A binder for this site on the VOC domain-containing protein faced a surface of mixed chemistry. A helix and the loop after it placed acidic and basic side chains among leucines, alanines and a proline. The problem was to cover the nonpolar surface without stranding charged or polar groups, which are costly to take out of water unless they find a new partner.

Target sequence: MAPVARVRSVVLDCPEPLELARFYAQIAGGTPEEEDPDWVVLQIPGGPRLAFQRVTGLTPSEWPRSDRNAQQFHLDFDAGPTWEELDAAHEKVLALGARPLDLEDREKKDFQVYADPAGHPFCLCRIEHP

The starting design was a helical minibinder of 75 residues: SERLEAIRNLTANFARWMAESGDNLRENRIYYKAAELFYERLVAPLDTSDPEQAEVKAAFTRVKDELRANVERQQ

Predicted complex (target, then binder):
């Protein structure tokens, strides 16, 4: 069966669209394009198109809480196949303003969890390839 | 340098997160763990005979030590 439509964008609500777009551009590349003050677009090279929609009064996700202000979606970023590569990405995202949410259980997990400057959870993933 | 500026930015971020966290023990443990690991890799090796590097190391160390104190007080 042919698909009904094609994915266009993932939209993130945020208080500061251009600033959040710049944050993700530093992580994954691309150049933010401000279509208006309330709507900024970022085409990640080889990846999804992100859009950043201004929302005043945004209540941030309270991840890992699931009963109130739970996350609905989050982005996963491949940081490389090794913990050394993930640790380098970790240092960079923290310096860019990502807040760490869960750094535990490295021996059991292949990811670590952060909040972006707008409070949305995202992961840095260690994706080992054969 | 880009490295020293990254350390300055992270110092400011940890200070802000600690202030916003208040007495949330789970969050403060995460921040202290992150600060400790970053210190070992990138801050501890700074050359304290260079005044700029000494200033950067001292500033980060103060925030890391305050994070440790917050975690220890809440135990």
């Amino acid at each position: 069966m042919a698909p009904v439509a094609r994915v266009r964008s993932v939209v993130l609500d945020c208080p500061e669209p251009l600033e959040l777009a710049r944050f993700y551009a530093q992580i994954a590349g691309g150049t933010p394009e401000e279509e208006d003050p309330d709507w900024v677009v970022l085409q990640i090279p080889g990846g999804p198109r992100l859009a950043f929609q201004r929302v005043t009064g945004l209540t941030p996700s309270e991840w890992p809480r699931s009963d109130r202000n739970a996350q609905q979606f989050h982005l996963d970023f491949d940081a490389g196949p090794t913990w050394e590569e993930l640790d380098a990405a970790h240092e960079k995202v923290l310096a860019l303003g990502a807040r760490p949410l869960d750094l535990e259980d490295r021996e059991k997990k292949d990811f670590q969890v952060y909040a972006d400057p707008a409070g949305h959870p995202f992961c840095l993933c260690r994706i080992e390839h054969p | 340098s880009e490295r020293l500026e990254a350390i300055r930015n992270l110092t400011a971020n940890f200070a802000r997160w600690m202030a916003e966290s208040g007495d949330n023990l789970r969050e403060n443990r995460i921040y202290y763990k992150a600060a400790e690991l970053f210190y070992e890799r990138l801050v501890a090796p700074l050359d304290t005979s260079d005044p700029e590097q000494a200033e950067v190391k001292a500033a980060f160390t103060r925030v890391k030590d305050e994070l440790r104190a917050n975690v220890e007080r809440q135990q």

All structures and binding effects described here were computed, and none was measured. Each round edited the baseline, meaning the best design so far, and was compared with it.

Round 1 made the edit Y31E in the binder's second helix, and computed binding stayed about level. Tyr31 had lain against the target's Arg99 and Pro100 and hydrogen-bonded to the arginine. Glu31 formed a salt bridge with Arg99 instead, and the binder's Glu20 and Ser21 also engaged that residue. The new polar contacts may have made up for the lost ring. With no clear gain, Tyr31 stayed.

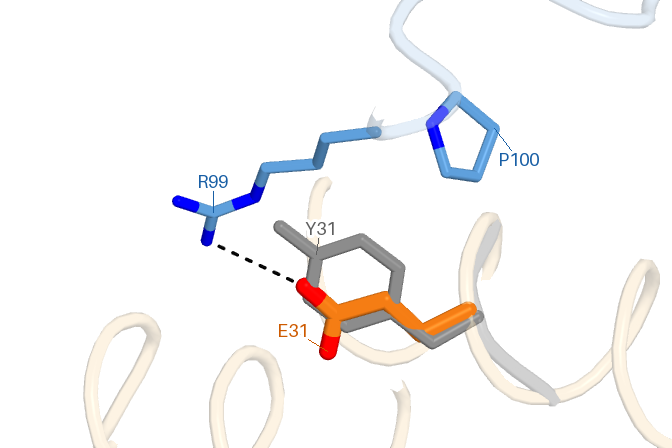
The edit Y31E, with the old side chain in gray, the new one in orange, and the target's Arg99 and Pro100 in blue. Only one of the repeated predictions is pictured each time, with dashes for its possible hydrogen bonds; only those that persist from model to model count as bonds in the text.

Round 2 combined N13L in the first helix with E27R in the second, giving a far poorer predicted binder. Asn13 had hydrogen-bonded to the backbone of the target's Leu94, and Glu27 had paired with the target's Arg99. The variant could not be placed reliably on the target. A leucine side chain cannot form hydrogen bonds, and two arginines tend to repel, so either edit could have been responsible.

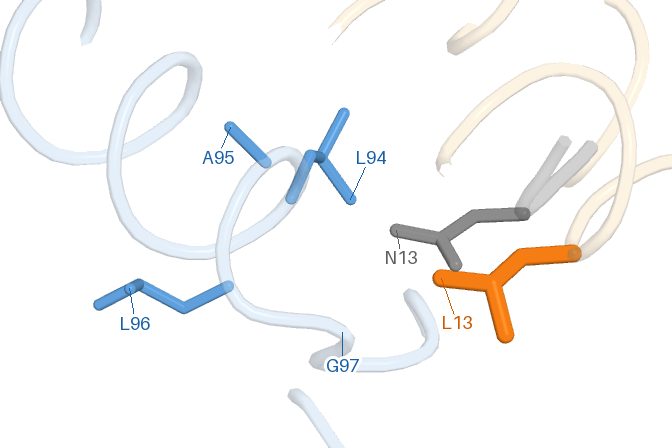
N13L beside the target's Leu94, Ala95, Leu96 and Gly97.

Round 3 tried E27D, which left the design about equal by the score. Aspartate kept the negative charge on a side chain one carbon shorter, and the salt bridge to the target's Arg99 gave way to no lasting contact. That bridge seemed dispensable, at least while the binder's Tyr31 was present. The baseline did not change.

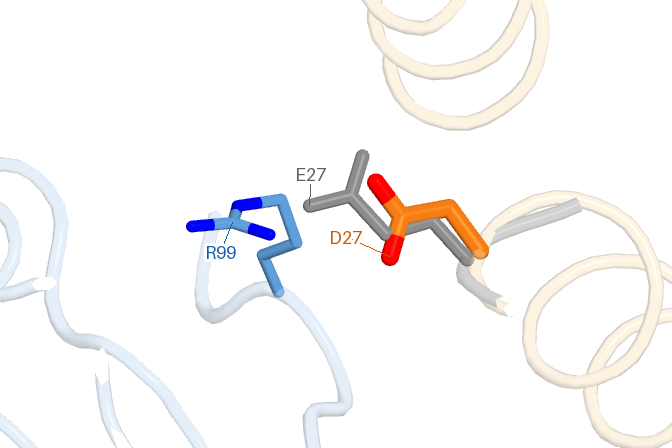
E27D with the target's Arg99.

In round 4, W17V in the first helix sent computed binding sharply down. Tryptophan had covered Ala98, Arg99 and Pro100 in the target's loop, whereas the valine variant had no dependable binding arrangement. A small branched side chain probably could not replace a broad ring system spanning several residues.

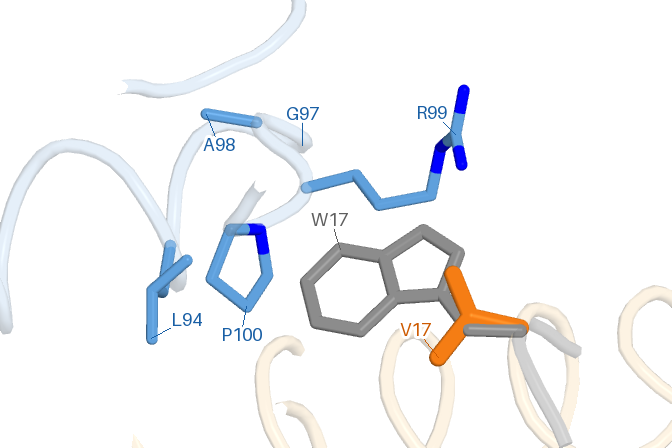
W17V with the target's Leu94 and the loop from Gly97 to Pro100.

Round 5 tested N13E alone, and the result was far inferior by the score. Where Asn13 had bonded to the backbone of the target's Leu94, there was now no trustworthy model of the complex. Asparagine can donate a hydrogen bond to a backbone carbonyl. Glutamate is longer and, when charged, has no hydrogen to donate, which may explain the loss.

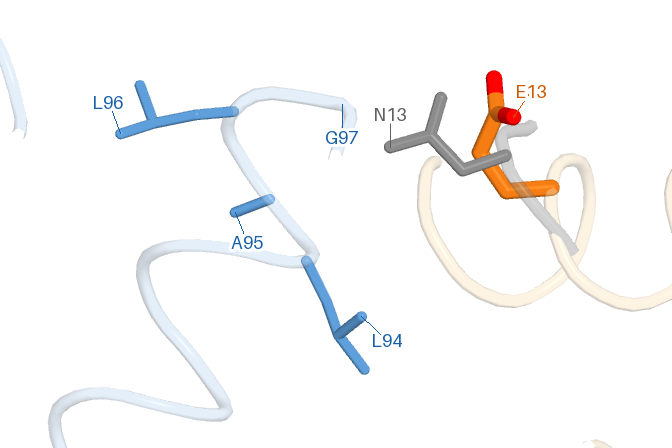
N13E near target residues Leu94 through Gly97.

Round 6 paired A6L and L10R, both in the first helix, and produced a far better predicted binder. Ala6 had only grazed the target's Ala95, while Leu6 rested against it. Arg10 preserved the old leucine's contact with the target's Leu94 and added a salt bridge to Glu91 and a hydrogen bond to its backbone. Farther away, the binder's Arg29 and Ile30 reached the target's Glu104, although Phe38 and Arg41 loosened their hold on Glu91. Fuller coverage of the target helix plausibly helped, but the credit could not be divided between the edits. Both entered the baseline.

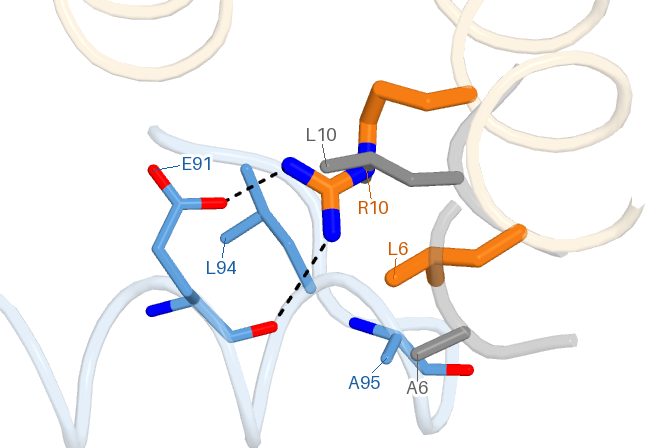
L10R and A6L facing the target's Glu91, Leu94 and Ala95.

With R10M and the second-helix edit F38Y in round 7, computed binding dropped steeply. Met10 lay against the target's Leu94 and Ala95 but lacked the arginine's polar bonds to Glu91. Tyr38 made no persistent contact, where phenylalanine had brushed Glu91. The binder's contacts with the target's Glu104 also disappeared. Either edit might have shifted how the binder sat.

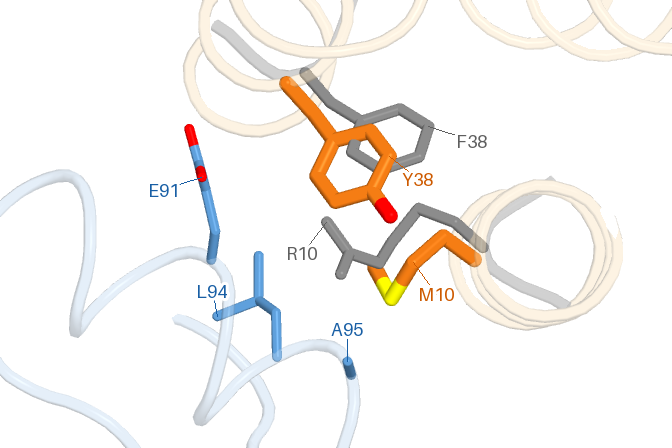
R10M and F38Y with the target's Glu91, Leu94 and Ala95.

Round 8 brought I30N and K33M into the second helix and gave a poorer predicted binder. Ile30 had lain along the target's loop from Pro100 to Glu104. Asn30 touched less of it, though it hydrogen-bonded to the backbone of Leu101 and Leu103. Met33 kept the lysine's contact with the target's Leu103 and added Glu104. The new hydrogen bonds may not have repaid the loss of nonpolar cover, but the methionine's share remained unknown.

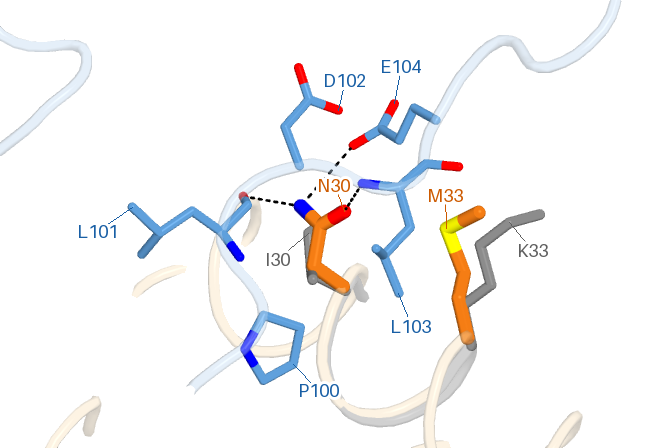
I30N and K33M along the target's loop from Pro100 to Glu104.

Round 9, R10L with K33E, was much inferior by the score. Leu10 touched the target's Leu94 and Ala95 without the arginine's bonds to Glu91, and Glu33 let go of the target's Leu103. The binder's Asn9 and Asn13 gained contacts on the target helix, while its Arg29 and Ile30 lost some on the loop. A negative charge near the target's Asp102 and Glu104 may have been unfavorable, although neither edit was isolated.

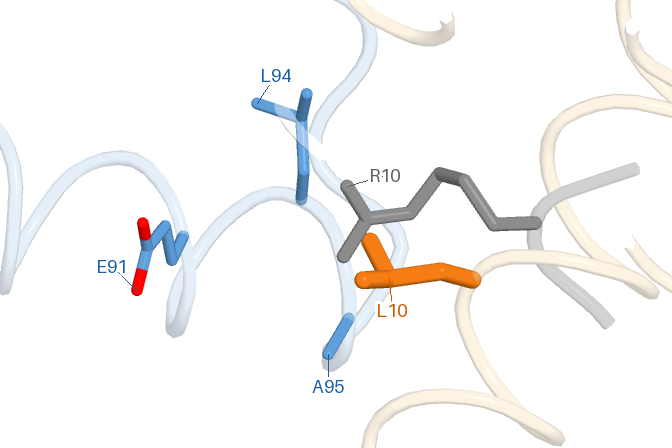
R10L next to the target's Glu91, Leu94 and Ala95.

Round 10 placed L37E in the second helix, and computed binding went down. Leu37 had leaned on the target's His90, while the glutamate found no stable partner. A restored salt bridge between the binder's Arg41 and the target's Glu91 did not compensate. The position appeared to suit a nonpolar side chain better than an acid, perhaps because this face of the target was already acidic.

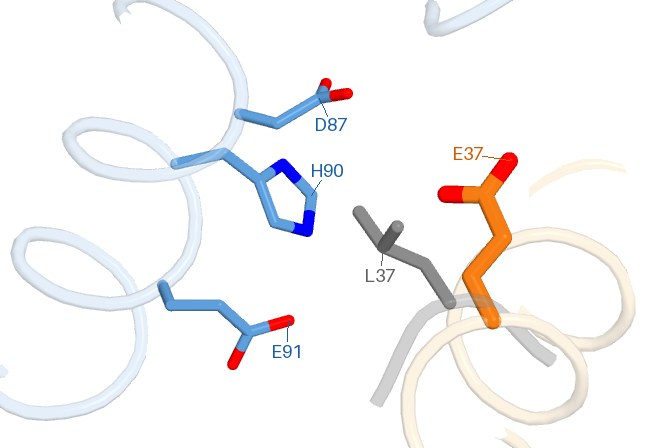
L37E with the target's Asp87, His90 and Glu91.

The second-helix edits R26K and R41T made round 11 a much poorer predicted binder. Arg26 had touched the target's Pro64 and hydrogen-bonded to the backbone of Leu101, while Arg41 had only skimmed the target helix. No convincing bound structure emerged for the variant. Lysine retains arginine's charge but lacks its flat hydrogen-bonding group, and threonine gives up both charge and reach. The contacts did not show which change mattered.

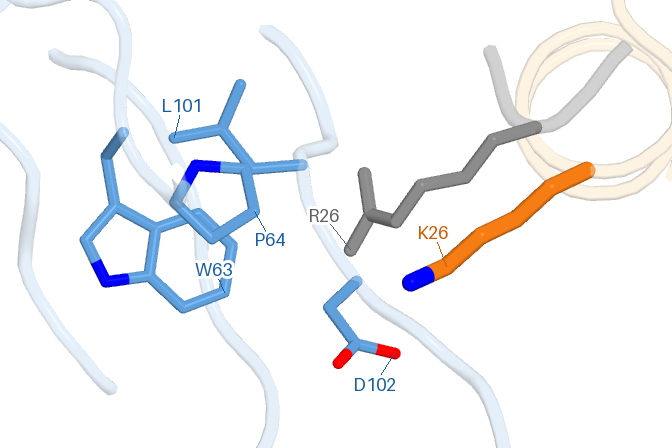
R26K among the target's Trp63, Pro64, Leu101 and Asp102.

Round 12 made the edit R10A, and computed binding went up. Alanine gave up the arginine's bonds to the target's Glu91 and its contact with Leu94, and sat against Ala95. Nearby, the binder's Leu6 reached the target's Lys92, Asn9 met Ala95, and Asn13 bonded to the backbone of Leu94. The small side chain may have let the first helix settle more snugly, outweighing contacts lost by the binder's Arg26 and Arg29. A salt bridge, then, was no proof that a residue was the best choice for its position. Ala10 joined Leu6 in the baseline.

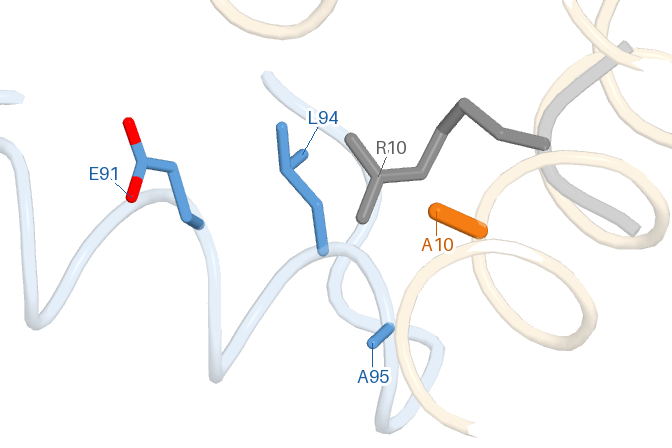
R10A opposite the target's Glu91, Leu94 and Ala95.

Round 13 introduced N13F and R26Y, and the design was far inferior by the score. Asn13 had hydrogen-bonded to the backbone of the target's Leu94 and Ala95, whereas Arg26 by now hardly reached Leu101. The variant's position on the target was too uncertain to interpret. The result fitted a need for asparagine at position 13, as in rounds 2 and 5, though R26Y could also have contributed.

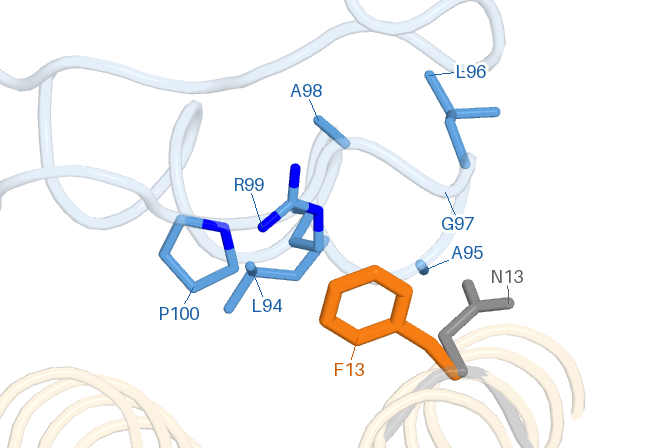
N13F, overlaid on the earlier design's pose, with target residues Leu94 through Pro100.

In round 14, I30W in the second helix and Q74L in the third yielded a better predicted binder. Ile30 had touched the target's Pro100, Leu101 and Leu103. The larger tryptophan spanned two loop segments, meeting Trp63 and Pro64 as well as Leu101 and Asp102. The binder's Ala34 and Leu37 gained contacts with the target's His90, while its Lys33 lost a salt bridge to Glu104. Position 74 had no regular contact with the target before or after, so Trp30 was the likelier cause, but no variant separated the two. Both were carried forward.

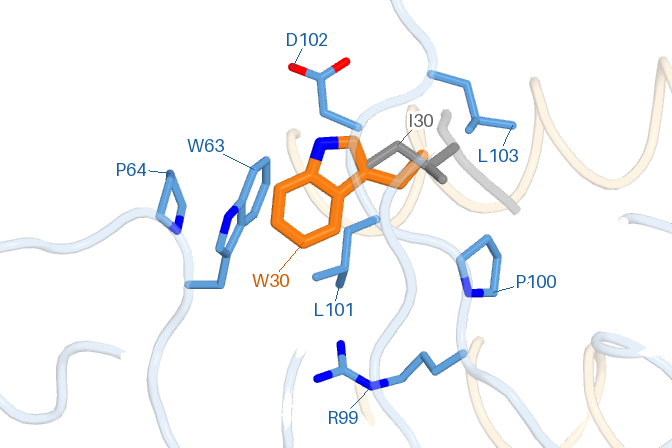
I30W with the target's Trp63, Pro64 and the loop from Arg99 to Leu103.

Round 15 tested R41N, which lowered computed binding. In this baseline, Arg41 lay along the target's Asp87 and Glu91 and formed a salt bridge with the latter. Asn41 managed only a hydrogen bond to Glu91, and the binder's Trp30 lost touch with the target's Trp63 and Pro64. A long, positive side chain probably matched this acidic patch better than a short, neutral one.

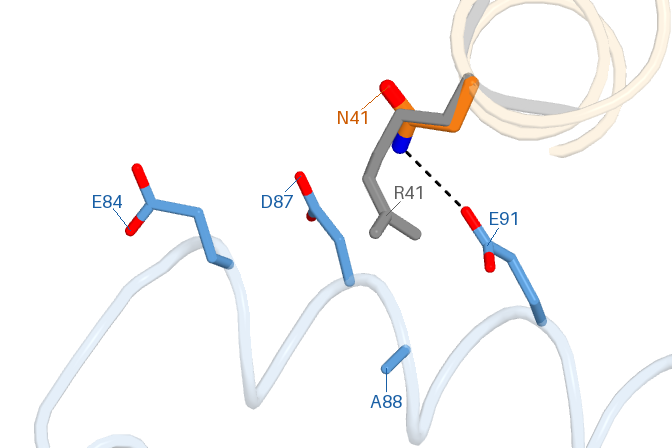
R41N beside the target's Glu84, Asp87, Ala88 and Glu91.

F38I, in round 16, was inferior by the score. Phe38 had rested on the target's Glu91, and isoleucine touched both Glu91 and Leu94. Elsewhere some contacts appeared, but the binder's Ala10, Glu27 and Lys33 lost theirs with the target's Ala95, Arg99 and Leu103, respectively. The local contacts did not explain the decline; exchanging a flat ring for a branched chain may have disturbed the wider fit.

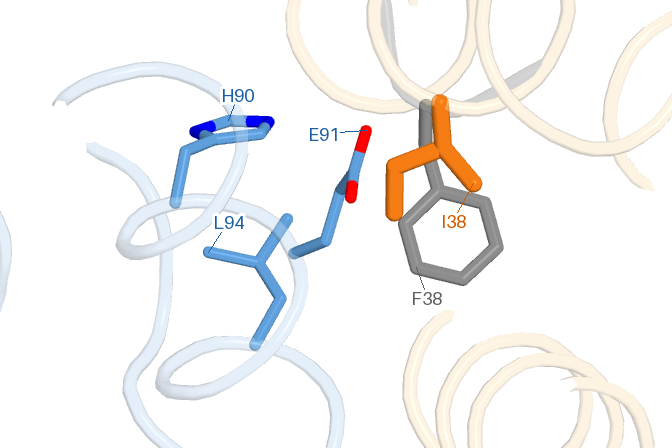
F38I with the target's His90, Glu91 and Leu94.

Round 17 tried F38K at the same position, and computed binding fell a long way. The ring's contact with the target's Glu91 was gone, and no reliable complex was predicted. Although lysine might seem a natural partner for glutamate, phenylalanine had probably been covering nonpolar atoms in a place where a charge was costly to bury.

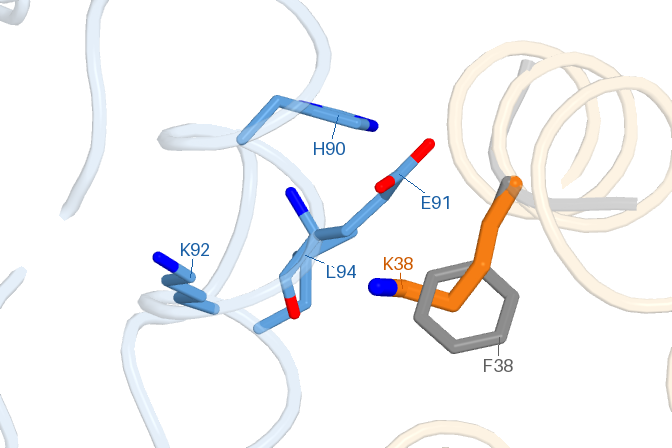
F38K, overlaid on the earlier design's pose, with the target's His90, Glu91, Lys92 and Leu94.

Round 18 made the first-helix edit A10N and gave a far poorer predicted binder. Ala10 had fitted against the target's Ala95, but the variant took up no well-defined position. Size alone was an unlikely explanation, since arginine had been accommodated here. A short polar side chain may have been trapped against nonpolar surface, whereas arginine had been long enough to carry its polar end to the target's Glu91.

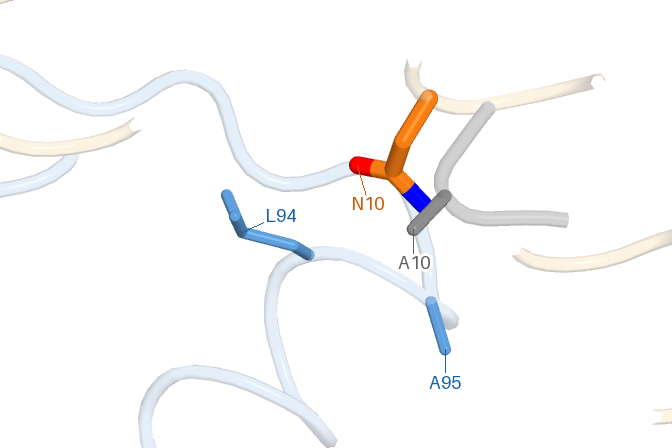
A10N near the target's Leu94 and Ala95.

Round 19 joined E27Y and Y31V in the second helix, and computed binding went down substantially. Glu27 and Tyr31 had both formed polar bonds with the target's Arg99. Tyr27 now scarcely reached that arginine, and Val31 only grazed the target's Pro100. The binder's Glu20 and Ser21 engaged Arg99, as in round 1, without rescuing the result. The tolerated edits of rounds 1 and 3 had each left a partner for Arg99 at these positions, so losing both may have been the difference, although the substitutions and the baseline also differed.

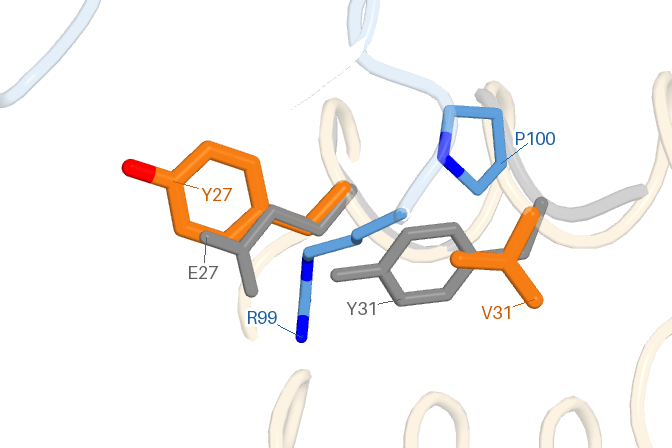
Y31V and E27Y with the target's Arg99 and Pro100.

The best design overall came from round 14. It carried A6L, L10A, I30W and Q74L relative to the starting design and was a far better predicted binder, with a confidently modelled interface.

Final sequence: SERLELIRNATANFARWMAESGDNLRENRWYYKAAELFYERLVAPLDTSDPEQAEVKAAFTRVKDELRANVERLQ

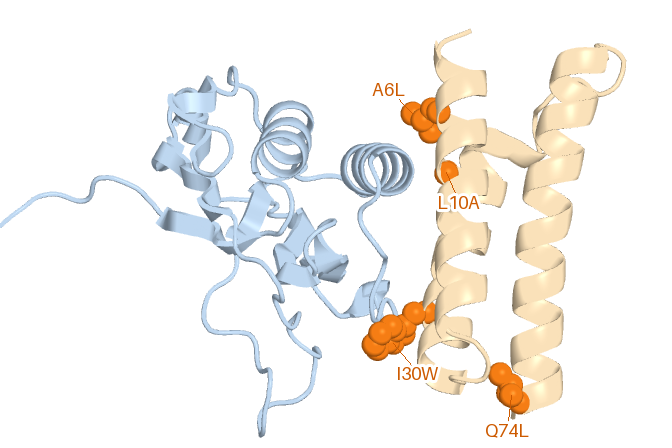
The whole final complex, with the target in pale blue, the binder in pale orange and the side chains that differ from the start as orange spheres.

Taken together, the predictions favored a binder whose first helix fitted closely around the target's Leu94 and Ala95. That meant leucine at binder position 6, a small alanine at 10, an asparagine at 13 to hydrogen-bond with the backbone, and a broad tryptophan at 17 to cover the adjoining loop. On the second helix, they favored a large aromatic residue at 30 reaching toward the target's Trp63 and Pro64, though it was tested only alongside Q74L, and at least one partner for the target's Arg99 at 27 or 31. They also favored a nonpolar leucine at 37 against the target's His90, a phenylalanine ring at 38, and a long, positive arginine at 41 beside the target's Asp87 and Glu91.

The edits to avoid, by these predictions, were replacing the binder's Asn13, shrinking Trp17, putting a short polar residue at 10, placing an acid at 37 or a branched or positive side chain at 38, trading Arg41 for a short neutral residue, and removing the partners of the target's Arg99 at 27 and 31 together.